The surface to be covered on ThiS, a thiamine biosynthesis protein from Flavobacteriaceae, is chemically mixed. Its strands carry small and branched hydrophobic side chains, while the neighboring loops are mostly polar. Any binder here has to shield nonpolar surface from water without leaving polar groups buried and unpaired.

Target sequence: MITIQVNDKTQTFLENLTVYQLIGQLNIQTNGIAVAVNNDVISKPNWETRELVDQDNILIIKSTQGG

Starting minibinder, 94 residues: DGEWVTLTLPLKLPKEVSLGERISVYRSSPSLDKAKSVTQENEFPEDDDLVAKKLKAKDGDKEQTLFVLTEKNSELKFEVDKNGNVVIDRRKLN

This is the structural model for those sequences.
């Protein structure tokens, strides 16, 4: 189990969790968002390979509404 | 040609602040009440019409990371006011 922060909320997940899997488990639409792990933006092509570790701080950045 | 929209953002805000007209500000954690300087480190395109910009707001050795999500076709300027708040000036380019 890993314990991470997502937008300042502590959550617990199984080990070997990727950014891609986190977004899926949180049921978040992928278009119009950016993800930062420990203040480092992870581009969408790298979500599948970026593994999260215990105590990672994840910020999910949503777009504003389109017009 | 658009007009400049000036926004003042106290560093202690909710984790997301939407400022209308396609600009939102996120902070990674609350670590500062005010800043002495602000600089843009990086920007990251997220889709065809949006960009995320990473900023560092600093007070001596202390810092806070901000992310600004806005339109690609906008011009942004960043500064700090006399109260230590981060000021974002935005103009949408036509």

All structures and outcomes here are computed predictions, and none has been measured in a lab. Each variant is compared with the parent, meaning the best design up to that point. Substitutions are always in the binder, and I label target residues as such.

The first variant is L50->Q, in strand 5. The starting design has no reliable placement on the target, so L50 has no contacts to cite. In the prediction, this substitution seems to hurt binding. The variant cannot be placed reliably either, which leaves no structural explanation, and L50 stays.

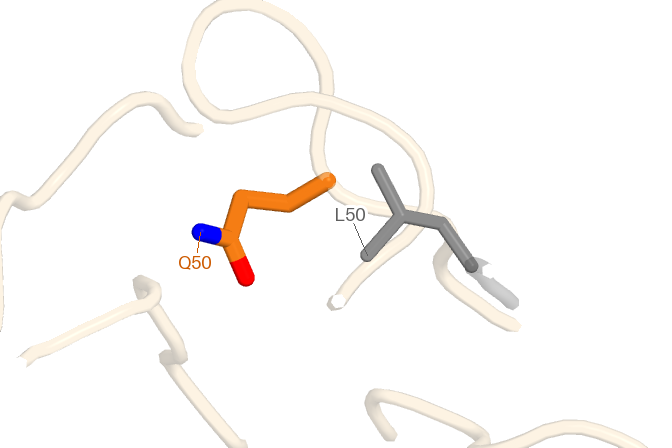
L50->Q with the old binder laid onto the new pose, the old side chain gray and the new one orange; target residues, blue in close-ups, are too distant to be drawn here. Only one of the repeated predictions is pictured each time, with dashes for its possible hydrogen bonds; the description keeps to bonds found in a majority of the models.

Next come R22->A in a loop and Y26->F in strand 3, again with no parent contacts to go on. The predicted affinity moves downward. The binding mode remains uncertain, and the loss of the arginine side chain cannot be separated from the loss of the tyrosine hydroxyl. Neither substitution is kept.

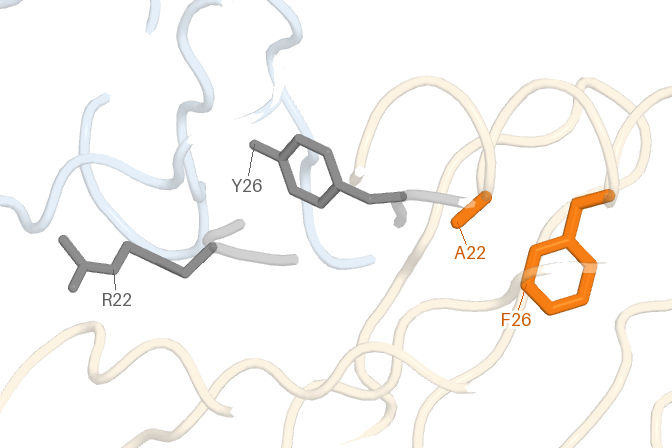
R22->A and Y26->F, with the old binder laid onto the new pose and no target residue near enough to draw.

R22->G is then paired with E46->V in strand 4, still on the unplaced starting design. Modeling suggests that the binder gains affinity. It now adopts a defined pose, with V46 resting against target I33 and A34 and G22 making no consistent contact. Valine plausibly suits that nonpolar spot better than a carboxylate, which is costly to strip of water, while glycine may let the loop turn more easily. This variant cannot divide the credit, and both substitutions go into the new parent.

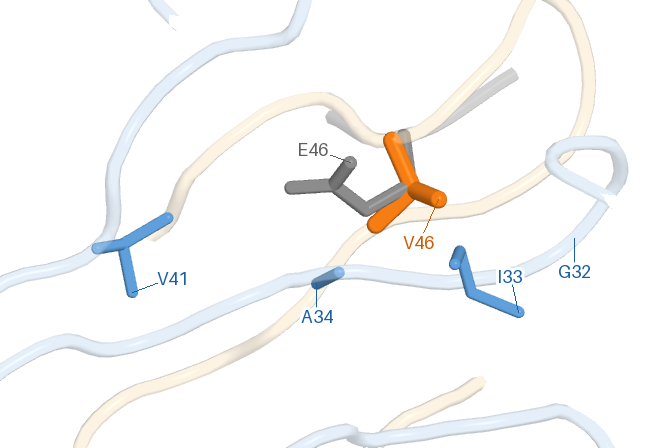
E46->V with target G32, I33, A34 and V41.

V46->A trims the side chain that lies against target I33 and A34. The computed verdict on binding is unfavorable, and the pose becomes uncertain again. A lone methyl group probably cannot fill the space that valine covers, which suggests that being uncharged is not enough here. The parent keeps V46.

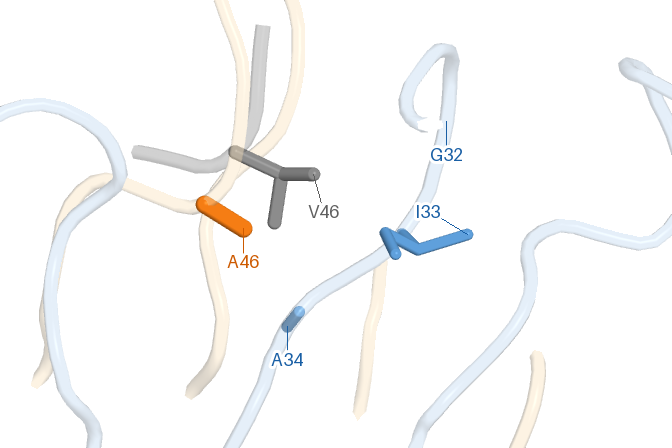
V46->A with target G32, I33 and A34.

G22->Q and S29->E alter two loop positions. G22 has no regular partner on the target, and S29 only grazes target D8. The pair seems to hurt predicted binding, and no dependable pose remains. Glutamate could be repelled by the target's aspartate, or the loop could miss its glycine, but the two effects are confounded. Both substitutions are dropped.

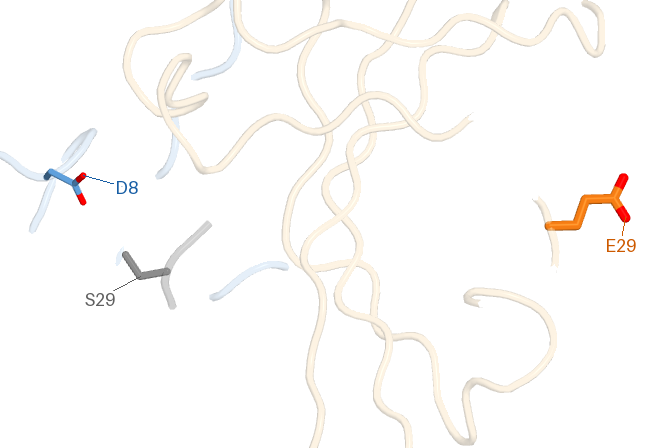
S29->E with target D8, the variant laid onto the earlier design's pose.

G22->E changes only that glycine, which has no lasting contact to lose. The modeled affinity moves downward, and the binder again loses its defined placement. Alanine, glutamine and glutamate at position 22 have now all appeared in variants that fall below their parents. My inference is that this loop prefers a backbone shape most accessible to glycine, although the added charge may also matter here. G22 stays.

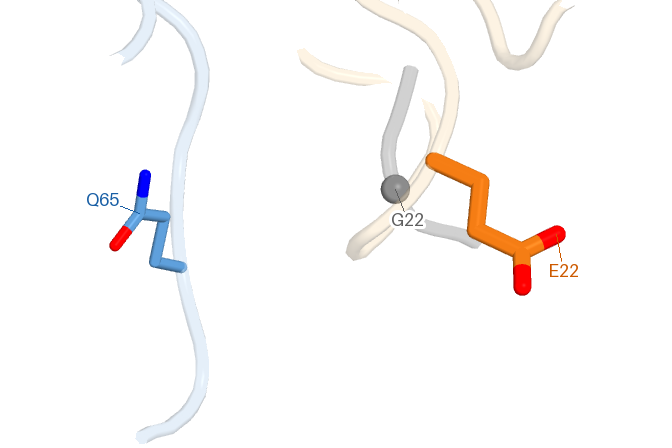
G22->E with target Q65.

R27->Q and S29->N replace a strand 3 arginine with no consistent contact and the serine that brushes target D8. Modeling suggests that the binder retains about the same affinity. Q27 lightly touches target L59, and N29 forms a hydrogen bond to target D8. An exposed hydrogen bond largely replaces bonds to water, which may be why this one brings no clear benefit. The parent is unchanged.

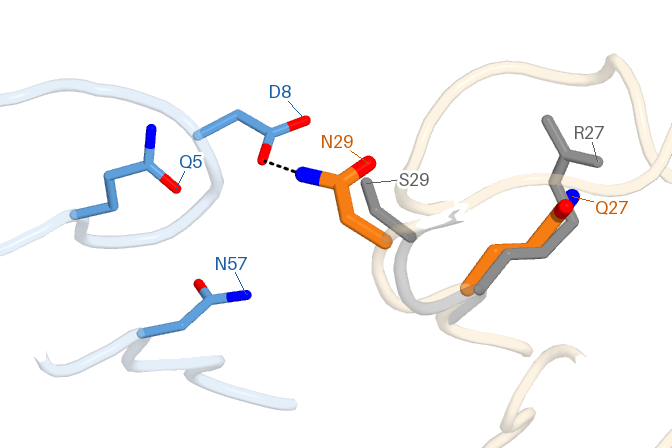
R27->Q and S29->N with target Q5, D8 and N57.

K53->Y puts an aromatic ring at a strand 5 position where lysine does not steadily engage the target. The predicted verdict is neutral. Tyrosine finds no partner either, though contacts shift elsewhere. Binder E16 and S29 gain hydrogen bonds to target N7 and D8 respectively, L50 meets target S63, and S24 loses its bond to the backbone of target T64. Position 53 probably faces away from the interface, and the substitution is not carried forward.

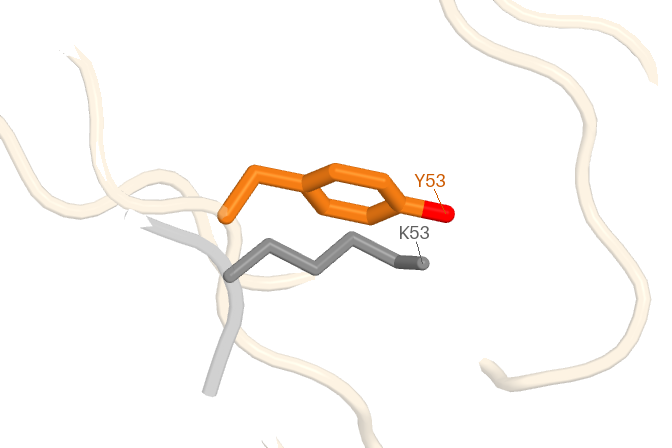
K53->Y, with no target residue near enough to draw.

One residue along, K54->E reverses the charge of a lysine that hydrogen bonds to the backbone of target N39. This seems to hurt binding in the model, and the pose is no longer well defined. Lysine can donate a hydrogen bond to a backbone carbonyl, whereas a glutamate side chain ordinarily cannot, so the likely cause is a lost anchor. The nearby target D40 may also disfavor another acid. K54 is retained.

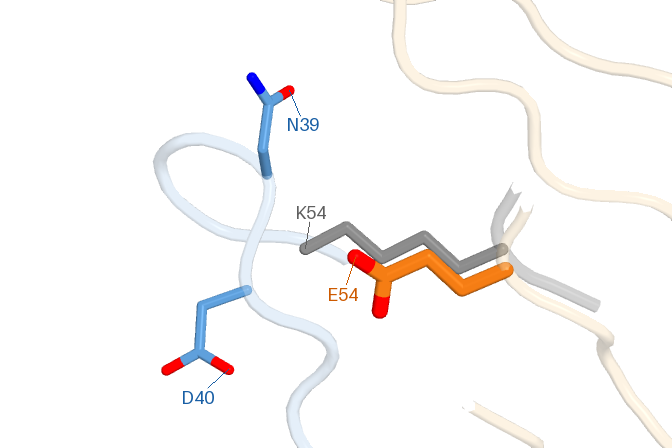
K54->E with target N39 and D40.

E16->Y and F44->K come together. In the parent, E16 in strand 2 just reaches target N7, and F44 in strand 4 lies against target V41. The computed affinity hardly moves. Y16 now rests on target T64, while K44 keeps the packing against target V41, hydrogen bonds to its backbone and forms a salt bridge with target D40. Lysine's methylene chain may stand in for part of the ring, though the two substitutions could also offset each other. Neither is adopted.

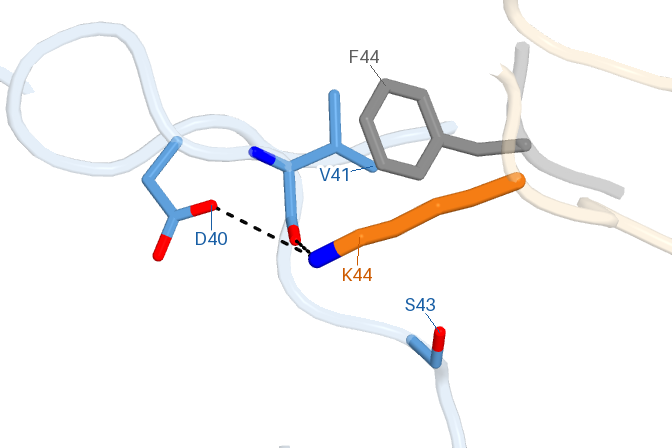
F44->K with target D40, V41 and S43.

A52->L enlarges a strand 5 residue that only skims target A34. Modeling suggests that the binder gains a great deal of affinity. L52 fits against target V41 and I61, while binder V46 gives up its contact with target A34. Alanine apparently leaves a gap over the hydrophobic face of the target's strands, and leucine is long enough to fill it without burying any polar group. This variant becomes the parent.

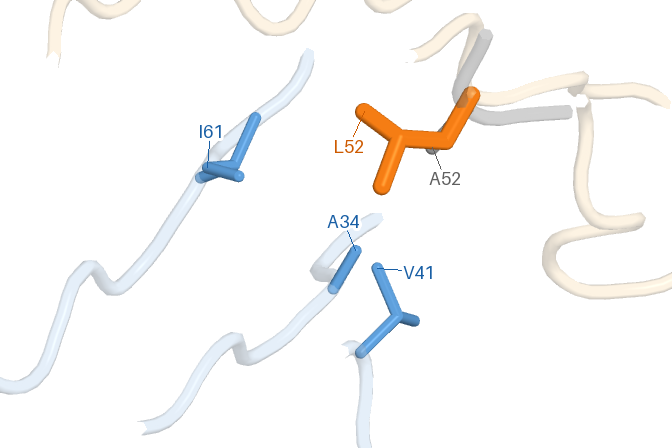
A52->L with target A34, V41 and I61.

L50->F and F67->L exchange residue types between two strands. L50 sits on target G32, and F67, in strand 6, spreads across target A36, N39, V41, L59 and I61. The computed verdict is strongly unfavorable. F50 touches target G32 and S63, but L67 reaches only target I61. New contacts from binder S18 to target T64 and from L52 to target A34 do not compensate. Losing the broad ring over the hydrophobic patch is the likeliest cause, although F50 may contribute. The parent keeps L50 and F67.

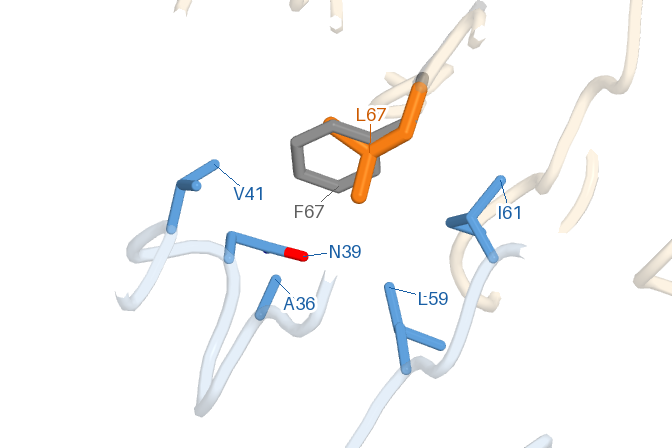
F67->L with target A36, N39, V41, L59 and I61.

S24->N and Y26->S both fall in strand 3. S24 hydrogen bonds to the backbone of target K62 and T64, while Y26 lies against target I60 and I61 and also bonds to the backbone of target K62. The pair seems to help predicted binding. N24 now rests on target S63 and S26 on target I61, without those backbone bonds. Elsewhere, binder E16 packs against target N7 and hydrogen bonds to it, L52 picks up target A34, and K15 stops packing against target D8.

The local contacts do not explain the gain. Removing a bulky ring might let the binder settle more comfortably, but neither substitution is tested alone. Both pass into the new parent.

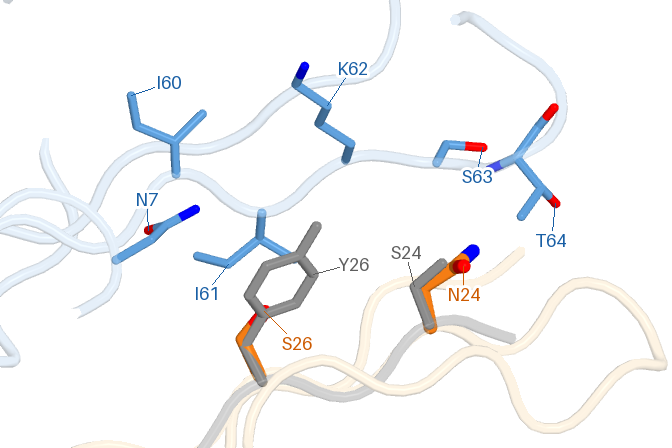
S24->N and Y26->S with target N7, I60, I61, K62, S63 and T64.

L69->E and E71->D are in strand 6, where L69 lies along target I61, K62 and S63, and E71 has no regular contact. The predicted affinity moves sharply downward. E69 still touches target S63 and hydrogen bonds to its backbone, but no longer covers target I61 or K62, and D71 remains unengaged. Binder V46 gains contact with target G32, and E16 loses its packing on target N7. Putting a charge in place of leucine beside a hydrophobic residue probably costs more than the hydrogen bond returns, though E71->D is not ruled out. Neither is kept.

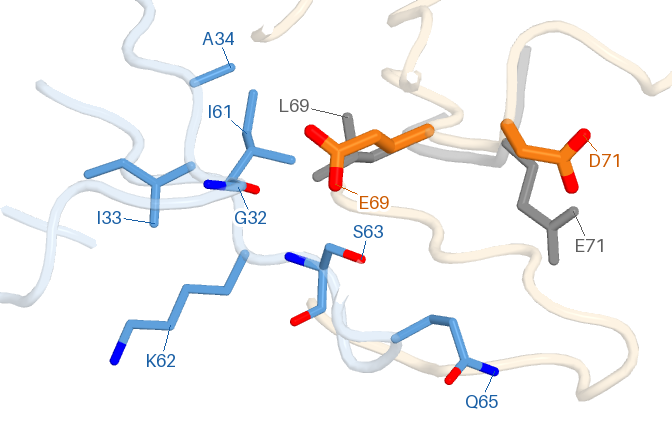
L69->E and E71->D with target residues including I61, K62 and S63.

E21->H changes a loop residue with no consistent partner on the target. Modeling suggests that the binder loses affinity. Histidine has no steady partner either, so the contacts offer no explanation. An indirect effect on the loop that also holds G22 is possible, and E21 stays.

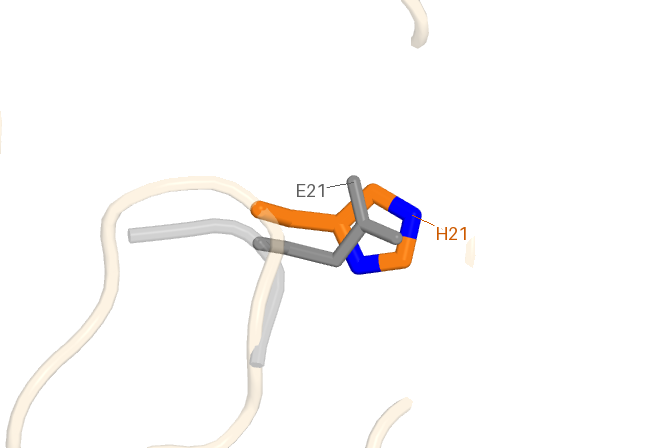
E21->H, with no target residue near enough to draw.

N24->H and L50->H replace residues that rest on target S63 and G32, respectively. The predicted verdict is strongly unfavorable. H24 packs against target K62 and hydrogen bonds to its backbone, while H50 leaves target G32 and only brushes target S63. Binder K15 and V46 gain packing on target D8 and G32, and E16 loses its packing on target N7. A polar ring may cover the target's glycine less well than leucine does, which would agree with the result for L50->Q, but H24 could share the blame. The parent stands.

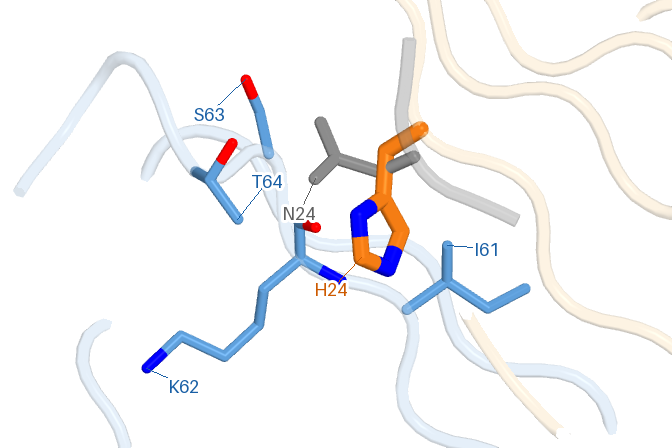
N24->H with target I61, K62, S63 and T64.

The best design overall carries R22->G, S24->N, Y26->S, E46->V and A52->L. It is predicted to bind far better than the start, with a confidently modeled interface.

Final sequence: DGEWVTLTLPLKLPKEVSLGEGINVSRSSPSLDKAKSVTQENEFPVDDDLVLKKLKAKDGDKEQTLFVLTEKNSELKFEVDKNGNVVIDRRKLN

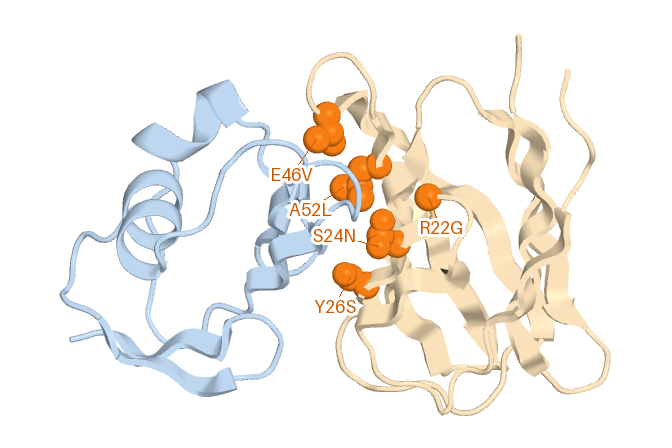
The whole final complex, with the target pale blue, the binder pale orange and the side chains that differ from the start as orange spheres.

For this target, the predictions favor a hydrophobic center built from binder strands 5 and 6. That means a leucine at 52 to reach target A34 and V41, a broad aromatic ring at 67 across target A36, V41, L59 and I61, and leucines at 69 and 50 over target I61 and G32. The case for L52 rests on a single substitution and is the cleanest, whereas F67 and L69 are supported by paired ones. Valine is favored over alanine at 46, although it is not among the final design's steady contacts.

Around that center, the models favor a donor such as K54 for the backbone of target N39. The final rim also pairs binder K15 with target D8, E16 with target N7, T65 with target N39, and D47 with target K44 and the target G32 backbone, though none of these is tested alone. Position 44 covers target V41 with either phenylalanine or lysine. N24 and S26 are favored as a pair, and E21 and G22 are worth keeping despite their lack of steady contact.

The predictions argue against shrinking the central side chains, putting polar or charged groups at 50 or 69, and reversing the charge at 54. They also give little reason to chase extra hydrogen bonds at the rim, especially at the expense of hydrophobic coverage.